Side-chain edits in a minibinder against a PRC-barrel protein

The target was a PRC-barrel domain-containing protein from an Acidobacteriota bacterium.

Target sequence: MAATKEFKGKLLISNTDGKNLGEIKDVFLSRDATQIVGVFLGKTGILNRKAQLIDWKKVALFGTDAWLIAGSDTVKNQDEFDGGEAFINADDLRGREIQTDGGSKIATVADVIVDNTGKILGFALDKVYAEGPLSQSNQIARAAIFDLGNNDKPMITVLEQAETLKLQ

Starting binder sequence: GLSPEEIREGLRYLFRSDPAIKEEFEAAGLSLDGDIPPNAAFLRLLAIAYGEEFRRFEEEKRRQ

The two are predicted to dock like this:
Amino acid sequence: MAATKEFKGKLLISNTDGKNLGEIKDVFLSRDATQIVGVFLGKTGILNRKAQLIDWKKVALFGTDAWLIAGSDTVKNQDEFDGGEAFINADDLRGREIQTDGGSKIATVADVIVDNTGKILGFALDKVYAEGPLSQSNQIARAAIFDLGNNDKPMITVLEQAETLKLQ
Amino acid sequence: GLSPEEIREGLRYLFRSDPAIKEEFEAAGLSLDGDIPPNAAFLRLLAIAYGEEFRRFEEEKRRQ
Repeated sequence: MAATKEFKGKLLISNTDGKNLGEIKDVFLSRDATQIVGVFLGKTGILNRKAQLIDWKKVALFGTDAWLIAGSDTVKNQDEFDGGEAFINADDLRGREIQTDGGSKIATVADVIVDNTGKILGFALDKVYAEGPLSQSNQIARAAIFDLGNNDKPMITVLEQAETLKLQ
Repeated sequence: GLSPEEIREGLRYLFRSDPAIKEEFEAAGLSLDGDIPPNAAFLRLLAIAYGEEFRRFEEEKRRQ
């Protein structure tokens, strides 16, 4: 179990030729925010800046200082990925408010929590508004989020599920 | 830098010190003492990947 901010700054090295591919800027997630799909290296270009990604499936080893990447020529533009337009930058979720469908404020997202296969287990919380289990754990399970929202809309949960569902 | 044998020694030290590193190594399908152990080039990549741990190992070895 790791929070995805912890990945930032680690080196990406090809295990085929030892080439430095860059460093982790963030991770990209599936449209439903259930799985890491790509390792984000930053954007390139001047006018139409394109996100550069390595397919998550190419990560062979998760070292503390560097991740080893299986193969060469693994850096691709986001638009080269099937369904890549729908990928979510993890940074777009950080800071997002979590509310009930009735508009009650629950918390804000601090980070995305994943397992060692890149499955999203849930979210680390900041600014928890309710006394109780969430203010003690500072976490919410992915299964408790029924609508991810967007840059203009909060994530939606049901308080009972937010308090009882386990990260899994 | 470290020789291939020093890197193997360092990995055994790390496995004793932090079983989670050993578990990740084995989950990646790697084994120090298996049928196909890491060659010298791959050992150097492993030393880079766990560089912080290897710096600690070198300091401990220097005090011996």

All structures and binding outcomes were predicted, and none was tested by experiment.

The first design carried A49G, in helix 3 of the binder, and was predicted to bind worse than the starting sequence. Ala49 had formed backbone hydrogen bonds with target Thr64, Asp65 and Ala66 and rested against Leu68. With glycine, no reliable pose emerged. Losing the methyl group probably removed packing and loosened the helix.

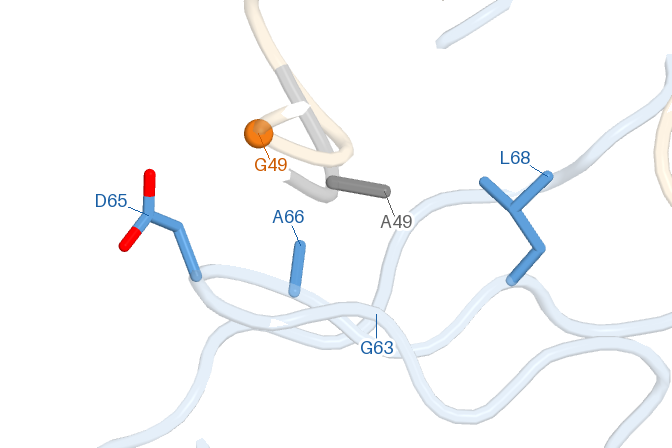
A49G, with the old side chain in gray, the new in orange, and target Gly63, Asp65, Ala66 and Leu68 in blue. Each close-up shows one of several predicted models, with close polar atoms joined by dashes; the discussion ignores those that don't recur across predictions.

The combination F42L/A49V/Y50M was also expected to be a weaker binder. In helix 3, Phe42 and Ala49 had both contacted target Leu68, while Tyr50 lay against target Leu61 and Gly63. The variant could not be placed with confidence, and no single edit could be blamed.

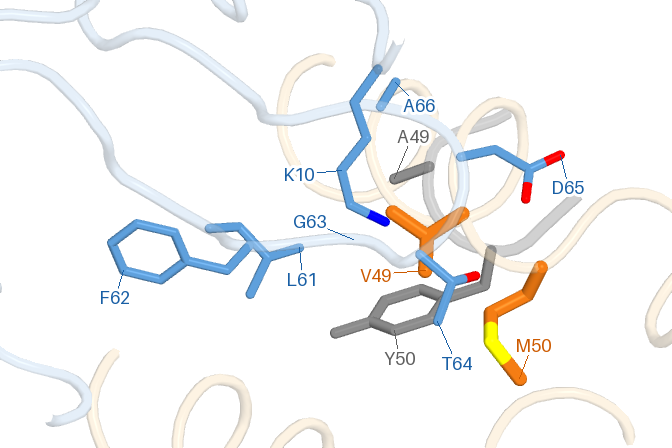
A49V and Y50M laid onto the earlier pose, with target Lys10 and Leu61 through Ala66.

E24D, in helix 2, left predicted binding essentially unchanged and was not kept. Glu24 had packed against target Phe62 and hydrogen-bonded to its backbone, whereas the shorter aspartate only grazed Leu61 and Phe62. A new contact between binder Tyr50 and target Thr64 may have offset the loss.

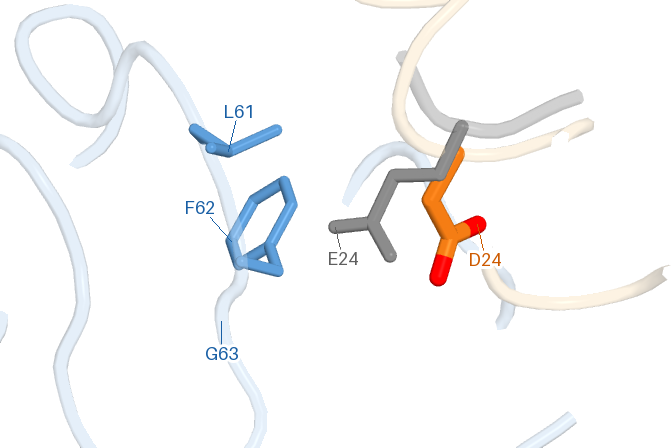
E24D beside target Leu61, Phe62 and Gly63.

The loop edit L30I was predicted to stabilize the complex, and this design became the incumbent. Leu30 had made no persistent contact, while isoleucine brushed target Leu61. Its different branching may suit that hydrophobic side chain, although so light a contact offered only a partial explanation.

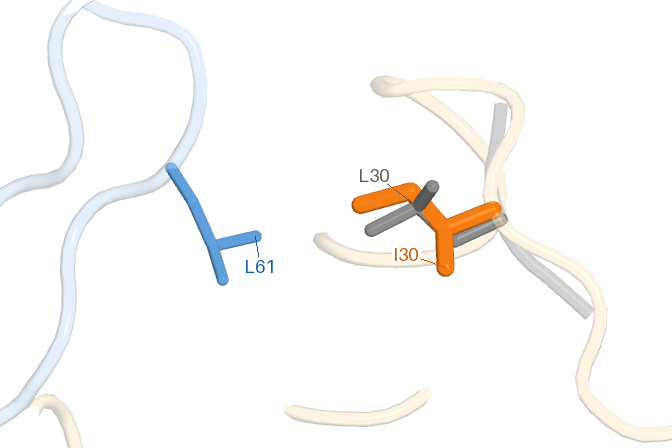
L30I beside target Leu61.

With G51P, the binder was predicted to bind far worse than the incumbent. Gly51, in helix 3, had lightly touched target Asp65, and the proline variant had no dependable pose. Proline lacks an amide hydrogen and restricts the backbone, so it probably distorted the helix where it met the target loop.

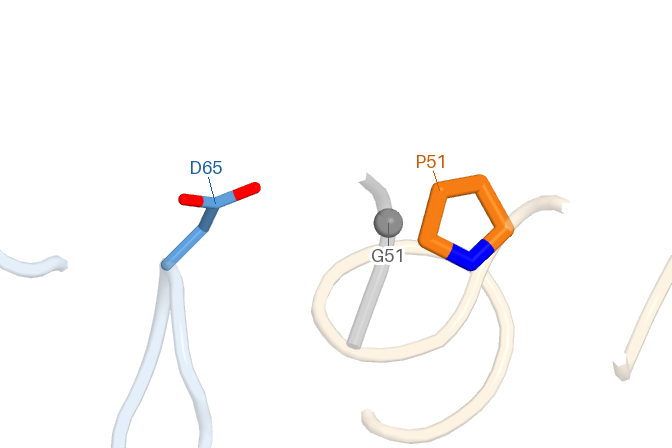
G51P beside target Asp65.

A28G, in helix 2, was predicted to destabilize the complex severely. Ala28 had only skimmed target Ala60 and Leu61, yet the glycine variant could not be reliably positioned. Such faint contacts did not explain the size of the loss, which may have reflected a less stable helix.

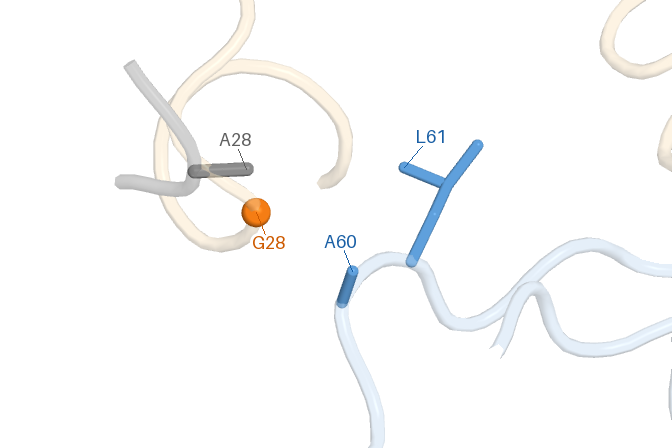
A28G with target Ala60 and Leu61.

The A49L design was expected to be a much weaker binder. The backbone bonds from Ala49 to the target loop and its contact with target Leu68 gave way to an uncertain pose. With the two backbones so close, there was probably no room for leucine.

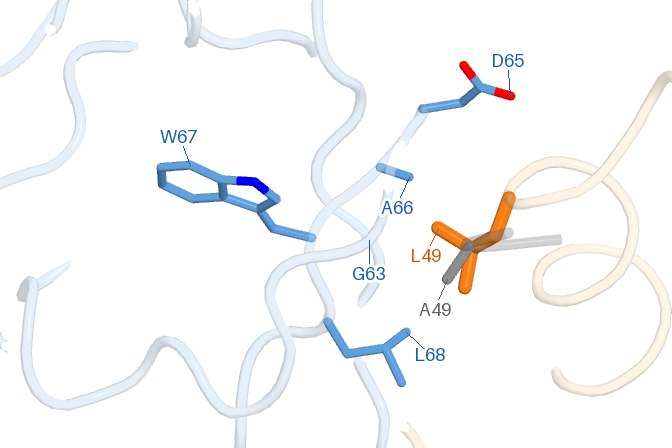
A49L among target Gly63, Asp65, Ala66, Trp67 and Leu68.

Worse binding was predicted for E53S, in helix 3. Glu53 had packed against target Thr64 and hydrogen-bonded to it, despite the like charge of target Asp65 nearby. Serine held no lasting contact and was presumably too short. Binder Tyr50 picked up a contact with Thr64, apparently without making up the difference.

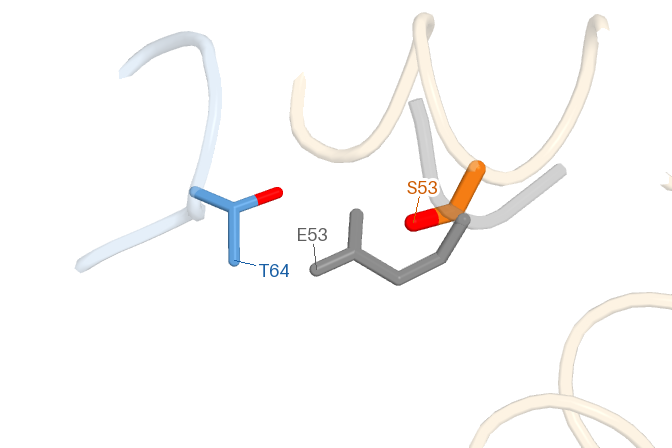
E53S beside target Thr64.

At the neighboring position, E52S was predicted to stabilize the complex greatly, and it joined L30I in the incumbent. Glu52 had bonded to target Asp65 through its backbone. Serine kept that bond and added one from its side chain. Binder Gly51 also gained a backbone bond to Asp65, while binder Glu53 lost its bond to target Thr64. A small, neutral hydrogen-bond donor plausibly suited the aspartate better than another carboxylate did.

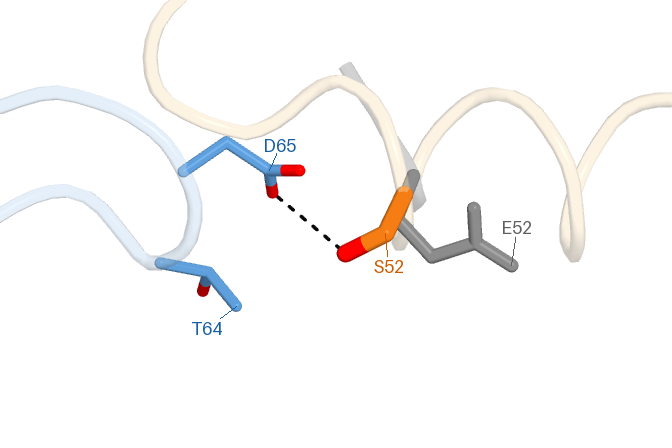
E52S with target Thr64 and Asp65.

Y50F was predicted to bind worse than this new incumbent. Phenylalanine retained the ring contacts with target Leu61, Gly63 and Thr64. However, binder Phe25 lost its packing against Leu61, and binder Gly51 its bond to target Asp65. Binder Glu53 regained its bond and packing with Thr64 but came close to the negative Asp65. The tyrosine hydroxyl may therefore have helped indirectly to seat the binder.

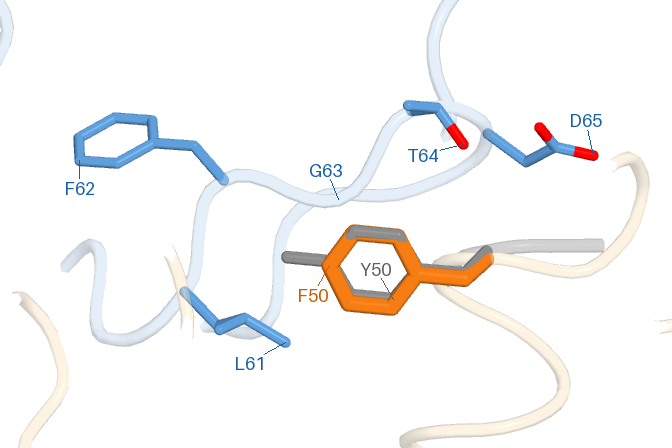
Y50F with target Leu61 through Asp65.

The helix 3 design G51A/E53D/F57W was expected to be a stronger binder, and all three edits were carried forward. Ala51 preserved the backbone bond to target Asp65. Where Glu53 had only grazed target Thr64, Asp53 packed against it and formed a hydrogen bond, albeit near the like charge of Asp65. Neither residue at position 57 made sustained contact. The Thr64 interaction and the helical preference of alanine were both plausible contributors, but the edits were not tested separately.

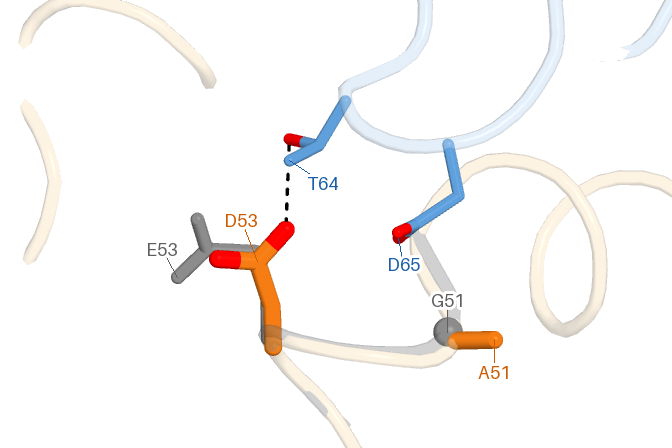
E53D and G51A with target Thr64 and Asp65.

E24Q/A27R/D53R was predicted to bind about as well as the incumbent, which stayed in place. Gln24 kept the bond to the backbone of target Phe62 but lost packing against Leu61 and Phe62. In helix 2, Arg27 reached target Asn116, whereas Ala27 had had no regular partner. Arg53 still lay against target Thr64, shedding both the hydrogen bond and the like-charge pairing with Asp65. These gains and losses may have cancelled.

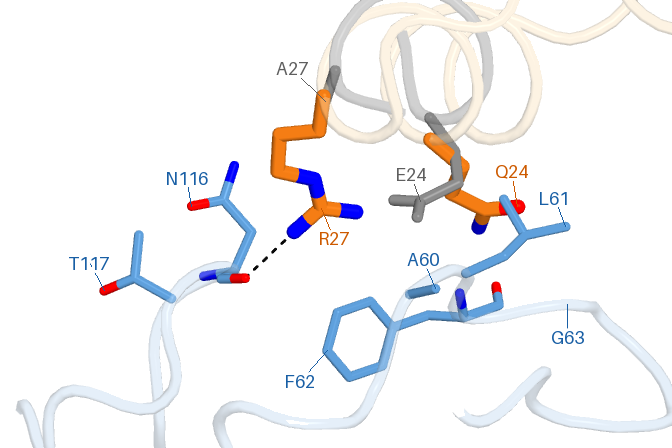
E24Q and A27R with target Ala60 through Gly63, Asn116 and Thr117.

The reversion S52E was predicted to destabilize the complex markedly. The backbone bond to target Asp65 survived, but the side-chain bond disappeared, and binder Asp53 no longer packed against target Thr64. This supported the inference that the serine hydroxyl was a better partner for Asp65.

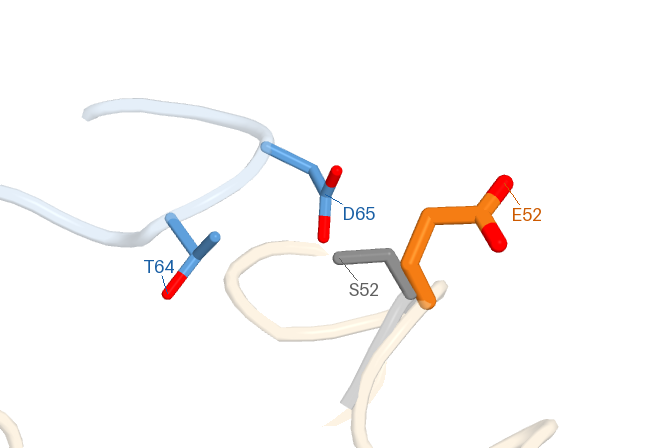
S52E with target Thr64 and Asp65.

A much weaker binder was expected from D53S. The hydrogen bond and packing between Asp53 and target Thor64 were lost, leaving only a faint contact with target Asp65. As with E53S, engaging Thor64 seemed to matter more than relieving charge repulsion.

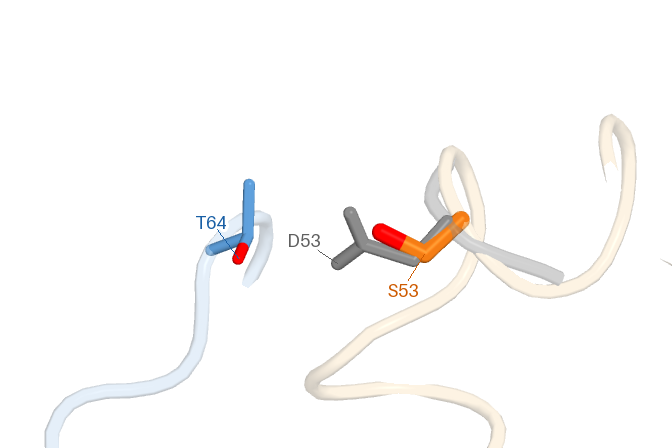
D53S beside target Thr64.

The A28E design was predicted to bind far worse. Alanine had lightly touched target Ala60 and Leu61, but glutamate brushed only Ala60, and binder Ile30 lost its packing against Leu61. A larger, charged side chain probably disturbed the fit around this hydrophobic patch.

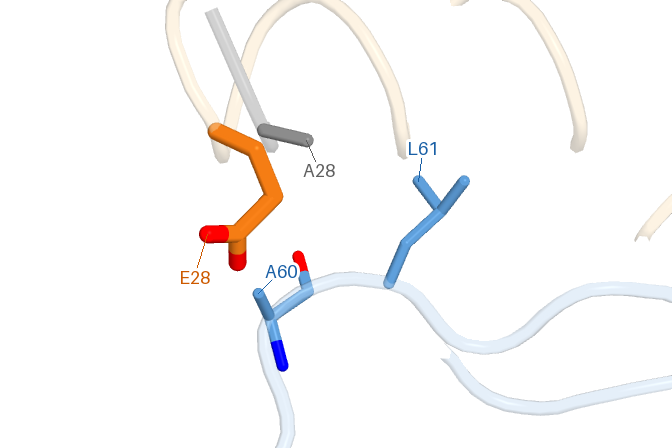
A28E with target Ala60 and Leu61.

For A49E, the prediction was a large destabilization of the complex. Alanine had held the target loop through its backbone and touched target Leu68, whereas glutamate yielded no trustworthy pose. Its bulk was a likely cause, perhaps compounded by its charge near target Asp65.

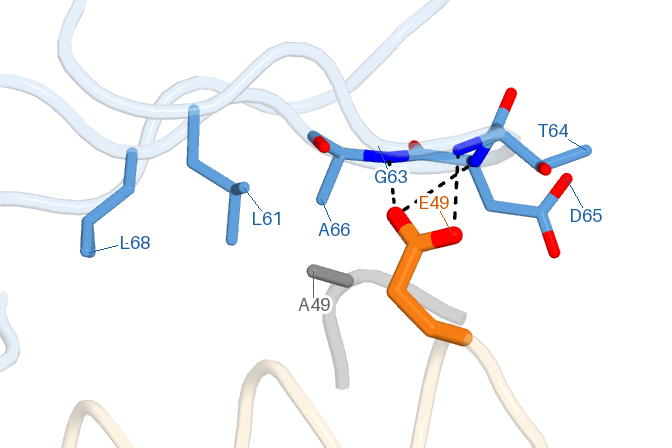
A49E among target Leu61, Gly63 through Ala66, and Leu68.

The best design overall carried L30I/G51A/E52S/E53D/F57W. Its interface was modelled with confidence, and it was predicted to bind far better than the starting design.

Final binder sequence: GLSPEEIREGLRYLFRSDPAIKEEFEAAGISLDGDIPPNAAFLRLLAIAYASDFRRWEEEKRRQ

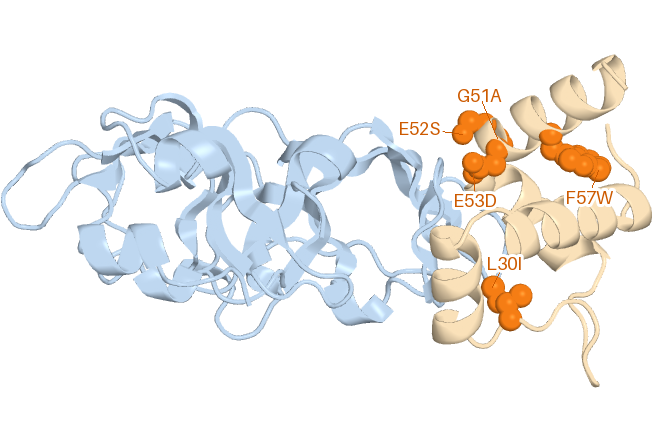
The final complex, with the target in pale blue, the binder in pale orange and the side chains that differ from the start as orange spheres.

The predictions favored a binder that held helix 3 against the target loop at Gly63 to Asp65, with hydrophobic packing on either side. Binder Phe42 and Leu45 covered target Leu68, with Leu45 also meeting Asn15, while binder Ile30 and Tyr50 covered target Leu61. Tyrosine was preferred to phenylalanine at position 50. At the center, binder position 49 called for alanine, apparently small enough to let the backbones bond while still providing packing. Binder Glu24 bonded to the backbone of target Phe62, although this position tolerated change.

Along the target loop, the predictions favored a backbone free to hydrogen-bond at binder position 51, serine at 52 to pair with target Asp65, and a side chain at 53, such as aspartate, able to engage target Thor64. They disfavored glycine or larger residues at binder position 49, glycine or glutamate in place of Ala28, proline at 51, glutamate at 52 and serine at 53.